# Substitutions in a minibinder against bS18 N-acetyltransferase

The target is bacterial [ribosomal protein bS18]-alanine N-acetyltransferase.

Target sequence: MREIIAIERDSFPSPWSENLFRGEMTNSIARMLVGRVERLPGKPIAGYVVYWRVADEMHLHNIAVRKDQRRKRVAFLLLREAIRASRSEGARWVTLEVRRSNLPAQNLYEKFGFSVKGVRPGYYPDTGEDALIFWADLDRIRPEGEHPSEPANKE

Starting binder sequence: SNGFEKLKPKEKKVFLKHYRRLREKLLSEEITTKEQLEKEIKKALEEIVKELGSVSPEALNIMKAYFTRYGNAILRRVQNGGRSNR

Modelled complex:
Amino acid sequence: MREIIAIERDSFPSPWSENLFRGEMTNSIARMLVGRVERLPGKPIAGYVVYWRVADEMHLHNIAVRKDQRRKRVAFLLLREAIRASRSEGARWVTLEVRRSNLPAQNLYEKFGFSVKGVRPGYYPDTGEDALIFWADLDRIRPEGEHPSEPANKE
Amino acid sequence: SNGFEKLKPKEKKVFLKHYRRLREKLLSEEITTKEQLEKEIKKALEEIVKELGSVSPEALNIMKAYFTRYGNAILRRVQNGGRSNR
């Protein structure tokens, strides 16, 4: 928990509280995956993803990567594993919200096969910024489980 | 939790449409209290029955349980400042 809270506070201007994370961990519809740096002593947490499984949908709520592990495909691998797990549980669709200004995350999602289907005006109260609503059909998501032919520069 | 799989395909489709509308109202803070949520769930169930024409008591109970569980979870998350994917 302590590593997750540190990554959260370092990643977002309005971080989730420890109580919110603990609530997600006791919520039977919530899922959390963590990625660890296996090659380092203590195998520190590199990043995490929190999502809900609702009927045939996956709702992505939080994804973050430790500062020194960014641009090493950690977010991509976490998202791929969350989608694979959700598909194995019968999910057909995935949706998420992302800041209009967060172009790197939007680019990651678009390469995964997400597309913008809506806007939630003023969703982020700290800036008043809109959220873009992304959707993807899990049966049509590109098989990014294939290894890239070149080094990736993802977040 | 697994009751959703017992719904007929048409029932699943109509349920998900209303669930998405309820979720939008919670995320936009049109609904901010448990009392408001309970009213909106009742309204959604009434509209589902009208849209489908008839719904078995078992199917209706499954839908109500899903709305209640997910609605309360979203309400709590929003009340605690849990904005998605920032």

Nothing here is measured: every structure and every effect on binding is a computed prediction.

## Trial 1

Would Tyr70→Arg with Arg83→Glu hurt the starting binder's grip on the target?

Result: Yes, it is predicted to weaken binding greatly. Binder Tyr70, in helix 3, rests against target Ile29 and Val54 and hydrogen-bonds to the backbone of target Arg53. Binder Arg83, in the C-terminal tail, lies against target Tyr123 and Pro125, and its backbone bonds to target Trp16. The variant cannot be placed reliably, so its contacts are unknown. A charge beside nonpolar side chains or the charge reversal in the tail could be responsible. The starting design remains the current lead.

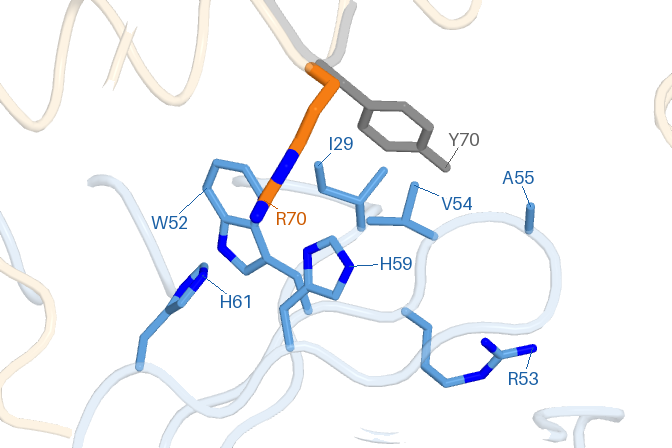
Tyr70→Arg laid onto the earlier pose near target Ile29, Arg53 and Val54, with the old side chain gray, the new one orange and target residues blue. These views use one predicted model apiece and draw its polar contacts as dashes; only those that persist from model to model count as bonds in the text.

## Trial 2

Would one anticipate the Ile74→Met variant to bind less well than the current lead?

Result: No, comparable binding is predicted. At this helix 3 position, both side chains lean on target Trp52, which seems to accept either a branched or a flexible nonpolar partner. Binder Tyr70 and Arg77 also come into contact with that ring, without evident benefit. Ile74 stays.

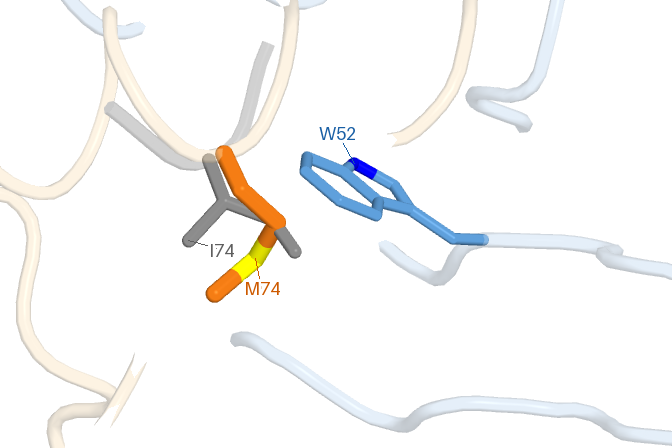
Ile74→Met beside target Trp52.

## Trial 3

Is the combination of Phe4→Val, Asn85→Ser and Arg86→Glu a gain or a loss for binding?

Result: A large predicted loss. In the current lead, Phe4, in a loop near the N-terminus, touches target Ala55. Binder Asn85 pairs its backbone with that of target His61, and binder Arg86 lies on target Phe12. No trustworthy pose emerges for the variant. Smaller side chains may give up useful surface, or a negative charge may not suit the tail's tip, but these effects cannot be separated. None of the substitutions is kept.

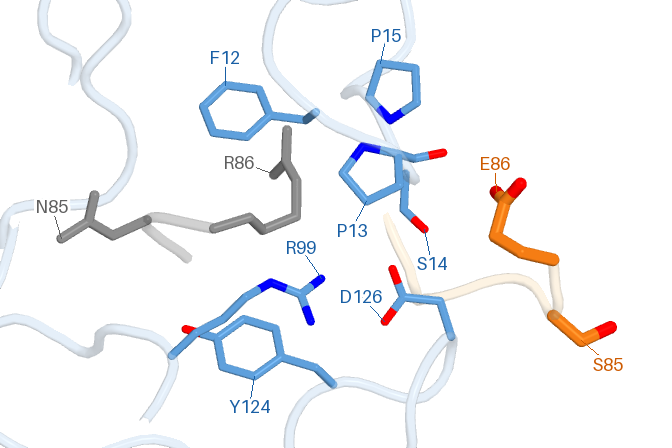
Arg86→Glu and Asn85→Ser laid onto the earlier pose near target Phe12, Ser14 and Arg99.

## Trial 4

Does Asn85→Arg with Arg86→Gln strengthen or weaken the complex?

Result: Neither, by prediction. Binder Arg85 keeps the backbone pairing with target His61 and spreads across target Phe12, Ser14, Pro15, Trp16 and Asn62. Binder Gln86 leaves target Phe12 and hydrogen-bonds with target Arg99, Asn102 and Tyr109. These gains may be offset because Arg85 approaches the like charge of target Arg99 and binder Ser84 loses its bond to target Tyr124. The current lead is unchanged.

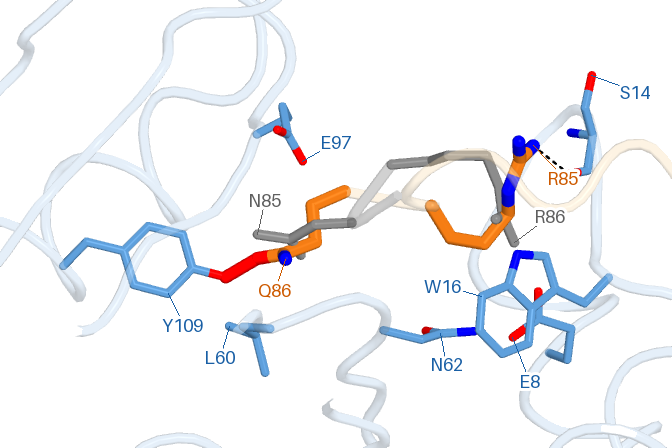
Asn85→Arg and Arg86→Gln among target Ser14, Trp16, Asn62 and Tyr109.

## Trial 5

True or false: compared with the current lead, Leu16→Met with Arg86→Gln changes binding very little.

Result: False; predicted binding improves greatly. In helix 1, binder Leu16 only grazes target Ala55, Asp56 and Glu57, whereas the longer, unbranched Met16 settles against Ala55 and Glu57. Binder Gln86 trades target Phe12 for Ile63, Val98 and Tyr109, hydrogen-bonding to that tyrosine and to the backbones of target Glu97 and Arg99.

Gln86 brings no net gain alongside Arg85 in trial 4, which hints that methionine's reach matters, though neither substitution is isolated here. Both are carried forward.

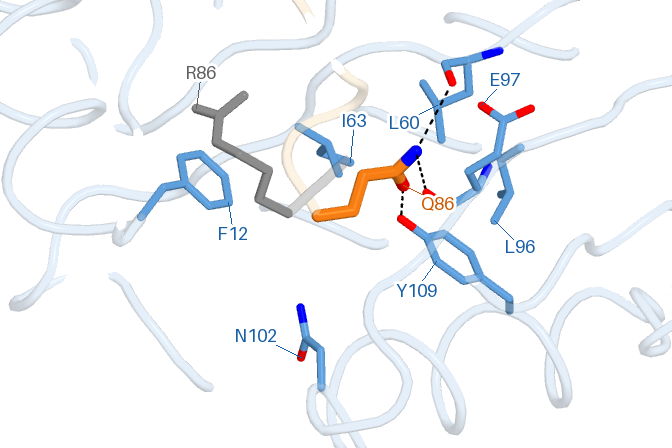
Arg86→Gln near target Phe12, Ile63, Glu97 and Tyr109.

## Trial 6

Would Arg77→Phe hurt the binder's grip on the target?

Result: No, it is predicted to improve it. Binder Arg77, in helix 3, lies against target Trp52 and His61 and hydrogen-bonds to the histidine. Phe77 gives up that bond and nestles among target Trp16, Leu20 and Trp52. This aromatic, hydrophobic patch probably suits a nonpolar ring better than a charged group that is costly to remove from water. Phe77 joins the current lead.

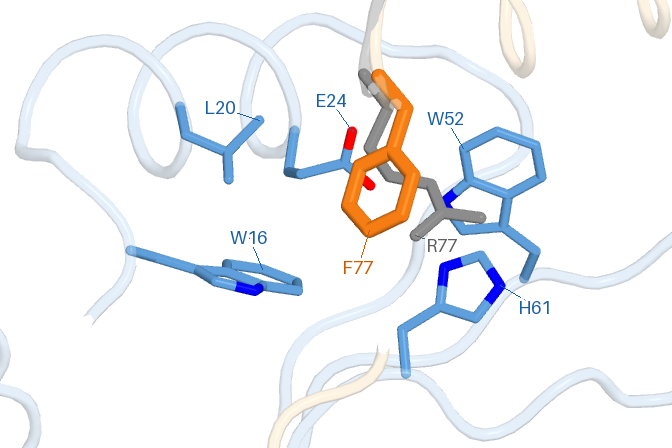
Arg77→Phe beside target Trp16, Leu20, Trp52 and His61.

## Trial 7

Would one anticipate Glu24→Gln with Asn85→Met to give poorer binding than the current lead?

Result: No, similar binding is expected. In helix 1, binder Gln24 replaces a salt bridge to target Arg120 with a hydrogen bond. Binder Met85 gives up asparagine's bonds to target Glu8 and Ser14 for a more hydrophobic site including target Leu60, Ile63 and Val98, while keeping the backbone pairing with target His61. Each exchange may be even, or the two may cancel. Neither is kept.

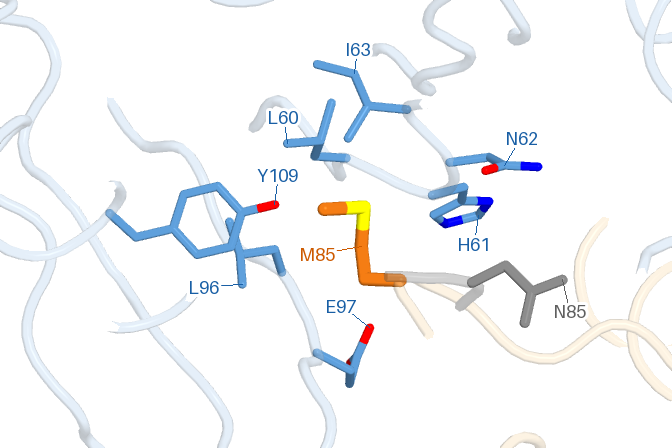
Asn85→Met among target Leu60, His61, Ile63 and Tyr109.

## Trial 8

In your view, is the variant with Arg69→Glu, Tyr70→Ala and Ile74→Thr a gain or a loss for binding?

Result: A gain, as modelled. All three lie in helix 3. Despite its reversed charge, binder Glu69 still hydrogen-bonds to target Ser28 and touches target Ile29. Binder Ala70 retains target Val54 but lets go of Ile29, and binder Thr74 stays against target Trp52.

Elsewhere, binder Phe4, Arg20 and Tyr66 gain contact with target Asp56, Trp135 and Ala55, respectively. A less bulky helix face may let the binder seat better, but no single substitution can take the credit. All three are carried forward.

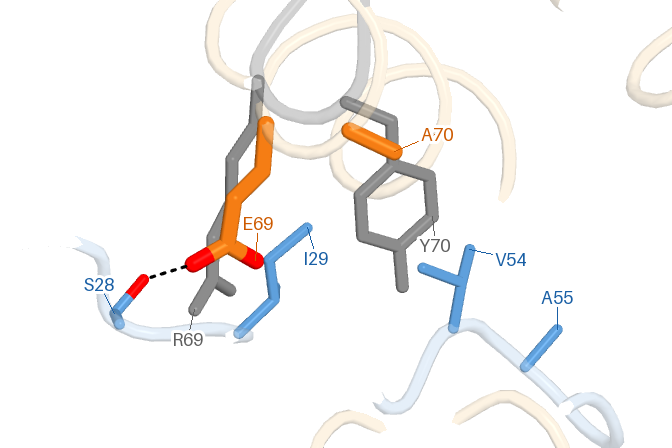
Tyr70→Ala and Arg69→Glu facing target Ser28, Ile29 and Val54.

## Trial 9

Does Arg20→Phe strengthen or weaken the complex?

Result: It weakens the predicted complex sharply. Binder Arg20, in helix 1, forms a salt bridge with target Glu57 and lies along target Trp135. Phe20 cannot pair with the acid and scarcely reaches the tryptophan. This site apparently depends on arginine's length and positive charge, so the exchange that helps at binder position 77 does not transfer. Arg20 stays.

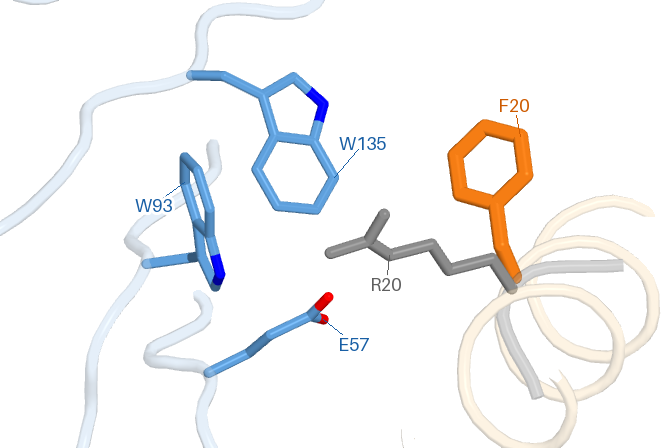
Arg20→Phe near target Glu57, Trp93 and Trp135.

## Trial 10

True or false: compared with the current lead, Tyr66→Ile changes binding very little.

Result: False; computed binding improves. Binder Tyr66, in helix 3, rests on target Val54 and Ala55, while Ile66 merely brushes Val54. Binder Ser84 also loses a backbone hydrogen bond to target Tyr123. The contacts do not explain the gain, although it fits the idea that less bulk suits this part of the helix. Ile66 enters the current lead.

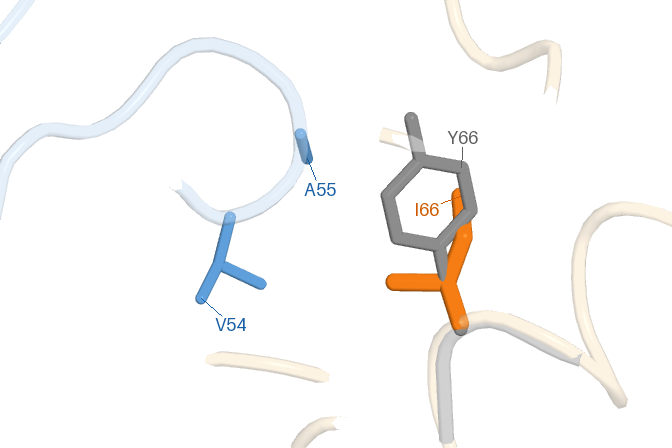
Tyr66→Ile beside target Val54 and Ala55.

## Trial 11

Would Asn85→Lys hurt the binder's grip on the target?

Result: No, binding is expected to hold steady. Binder Lys85 loses the hydrogen bonds to target Glu8 and Ser14, stays on target Phe12 and adds target Asn62. The backbone pairing with target His61 survives, and binder Ser84 gains bonds to target His61 and Tyr123, perhaps compensating. Asn85 is retained.

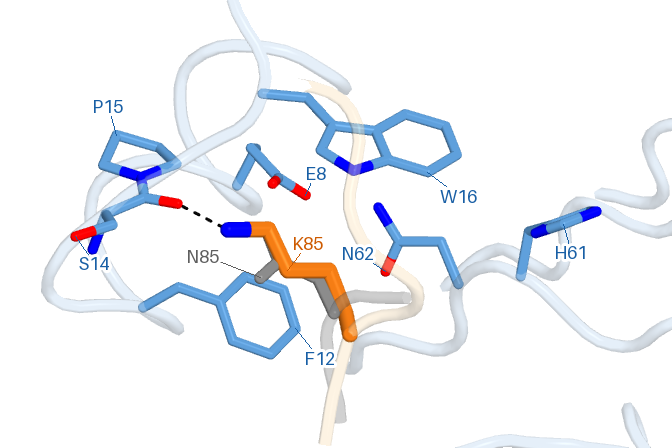
Asn85→Lys among target Glu8, Phe12, His61 and Asn62.

## Trial 12

Would one anticipate the variant with Ala70→Lys and Gln86→His to bind less well than the current lead?

Result: Yes, much weaker binding is predicted. Binder Lys70 reaches target Ile29 as well as Val54, bringing a charge to a nonpolar surface. Binder His86 preserves glutamine's bonds to target Glu97 and Tyr109 and adds target Leu60, Ile63 and Leu96. Meanwhile, binder Tyr19 slips off target His59. Lysine is a plausible cause, echoing Arg70 in trial 1, but both variants also carry a tail substitution. Neither change is kept.

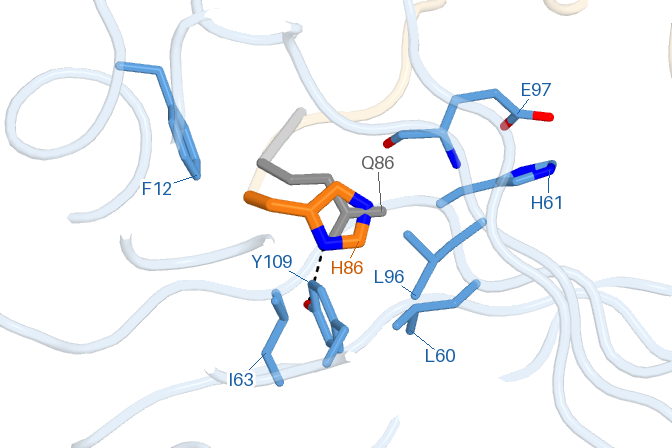
Gln86→His near target Leu60, Ile63, Glu97 and Tyr109.

## Trial 13

Would you call Ala70→Glu a gain or a loss for binding?

Result: A predicted loss. Binder Ala70 touches only target Val54, while Glu70 also meets target Ile29 and Trp52. The wider contact probably fails to repay the cost of crowding a carboxylate against hydrophobic groups. Together with the tyrosine, arginine and lysine variants, this suggests that the position prefers something small and uncharged. Ala70 stays.

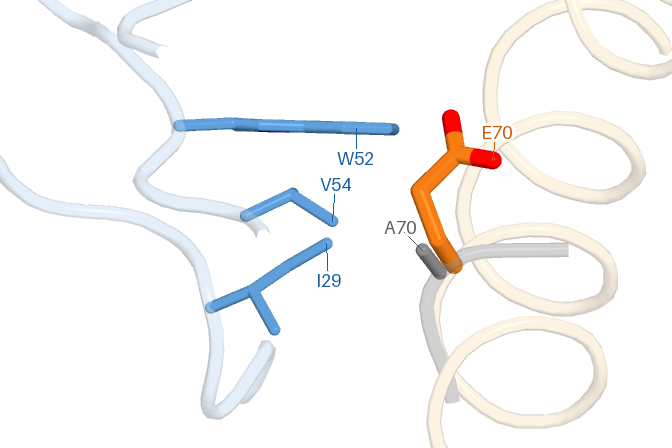
Ala70→Glu facing target Ile29, Trp52 and Val54.

## Trial 14

Does Gln86→Arg strengthen or weaken the complex?

Result: It is predicted to do neither. Binder Arg86 returns to target Phe12, abandoning glutamine's bonds to target Glu97 and Tyr109, while binder Ser84 gains bonds to target His61 and Tyr123. The tail seems to have alternative arrangements of similar worth. This points again toward binder Met16 in trial 5, although the surrounding sequence now differs. Gln86 is retained.

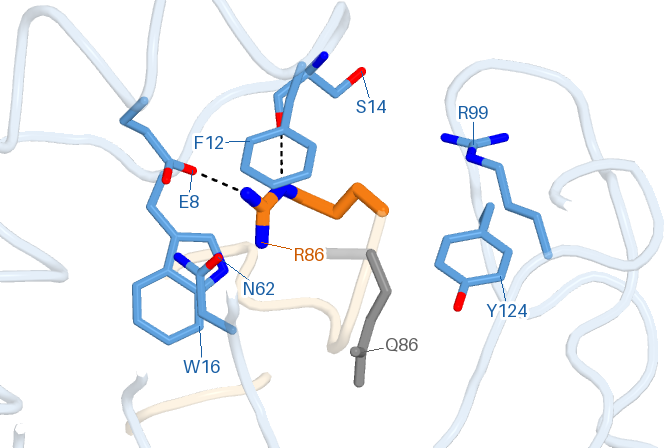
Gln86→Arg, with the old binder laid onto the new pose, near target Glu8, Phe12 and Trp16.

## Trial 15

True or false: compared with the current lead, Asn85→Asp changes binding very little.

Result: True, according to the prediction. Binder Asp85 leaves target Glu8, Phe12, Ser14 and His61 to touch target Val98 and hydrogen-bond with target Arg99 and Asn102. Binder Ser84 picks up a bond to target His61. Even the backbone pairing at position 85 therefore appears replaceable. The current lead is unchanged.

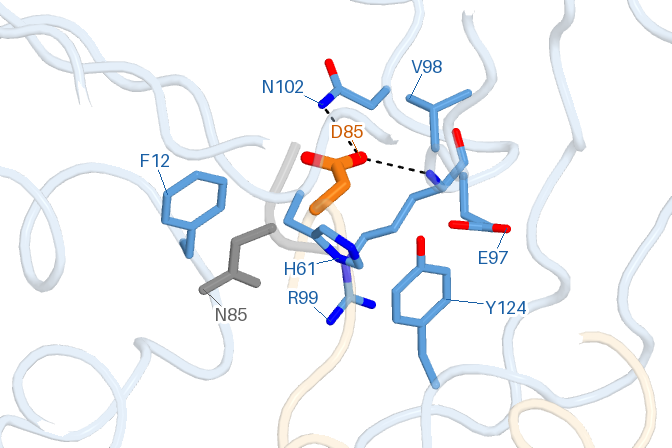
Asn85→Asp among target His61, Val98, Arg99 and Asn102.

## Trial 16

Would Phe4→Trp, Arg23→Asp and Phe77→Met together hurt the binder's grip on the target?

Result: Yes, they are predicted to weaken it. Binder Trp4 touches target Ala55 and Asp56, as phenylalanine does. In helix 1, binder Arg23 forms a salt bridge with target Glu97 and a hydrogen bond to target His59, whereas Asp23 makes no lasting contact. Binder Met77 keeps target Trp16, Trp52 and His61 but loses Leu20, and binder Met16 parts from target Ala55. The lost salt bridge and reduced hydrophobic contact are both plausible causes. None of the substitutions is kept.

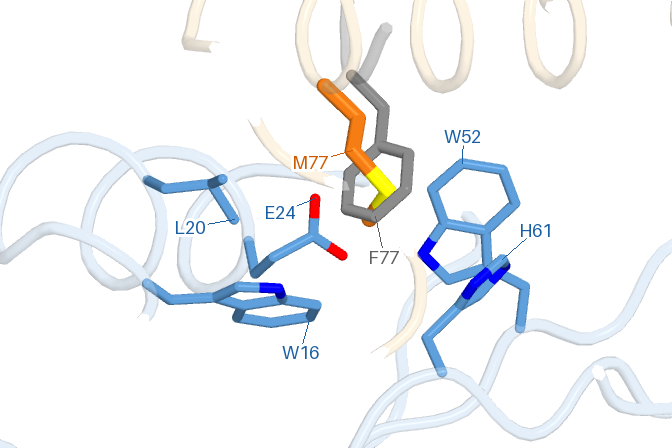
Phe77→Met beside target Trp16, Leu20, Trp52 and His61.

## What the target wants from a binder

The best design overall is the variant from trial 10, predicted to bind far better than the start. It carries Leu16→Met, Tyr66→Ile, Arg69→Glu, Tyr70→Ala, Ile74→Thr, Arg77→Phe and Arg86→Gln.

Final binder sequence: SNGFEKLKPKEKKVFMKHYRRLREKLLSEEITTKEQLEKEIKKALEEIVKELGSVSPEALNIMKAIFTEAGNATLRFVQNGGRSNQ

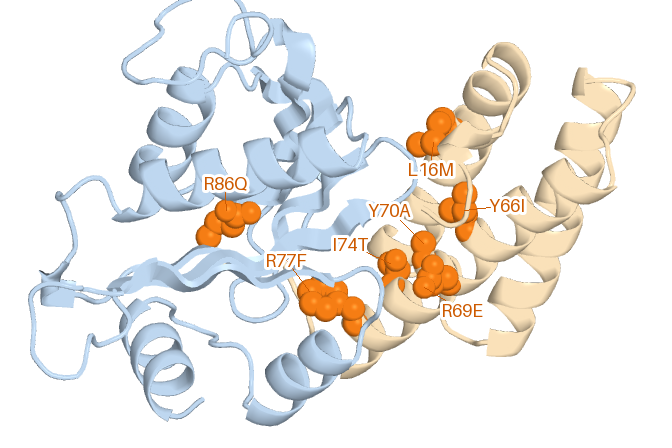
The whole final complex, with the target pale blue, the binder pale orange and side chains that differ from the start as orange spheres.

On binder helix 1, the predictions favor long, positive side chains facing the target's acids: Arg20 for target Glu57 and, less certainly, Arg23 for target Glu97. A flexible nonpolar residue at binder position 16 probably helps by reaching target Ala55 and Glu57, while binder Phe4 and Tyr19 cover the neighboring surface.

On helix 3, they favor an aromatic ring at position 77 against target Trp16, Leu20 and Trp52, a small neutral residue at 70 beside target Val54, and isoleucine over tyrosine at 66. The tail is more permissive, accepting varied side chains at 85 and either glutamine or arginine at 86.

The predictions argue against giving up the salt bridge at binder position 20, or placing long, charged side chains against the hydrophobic surfaces opposite positions 70 and 77, even when those side chains add contact or offer a hydrogen bond.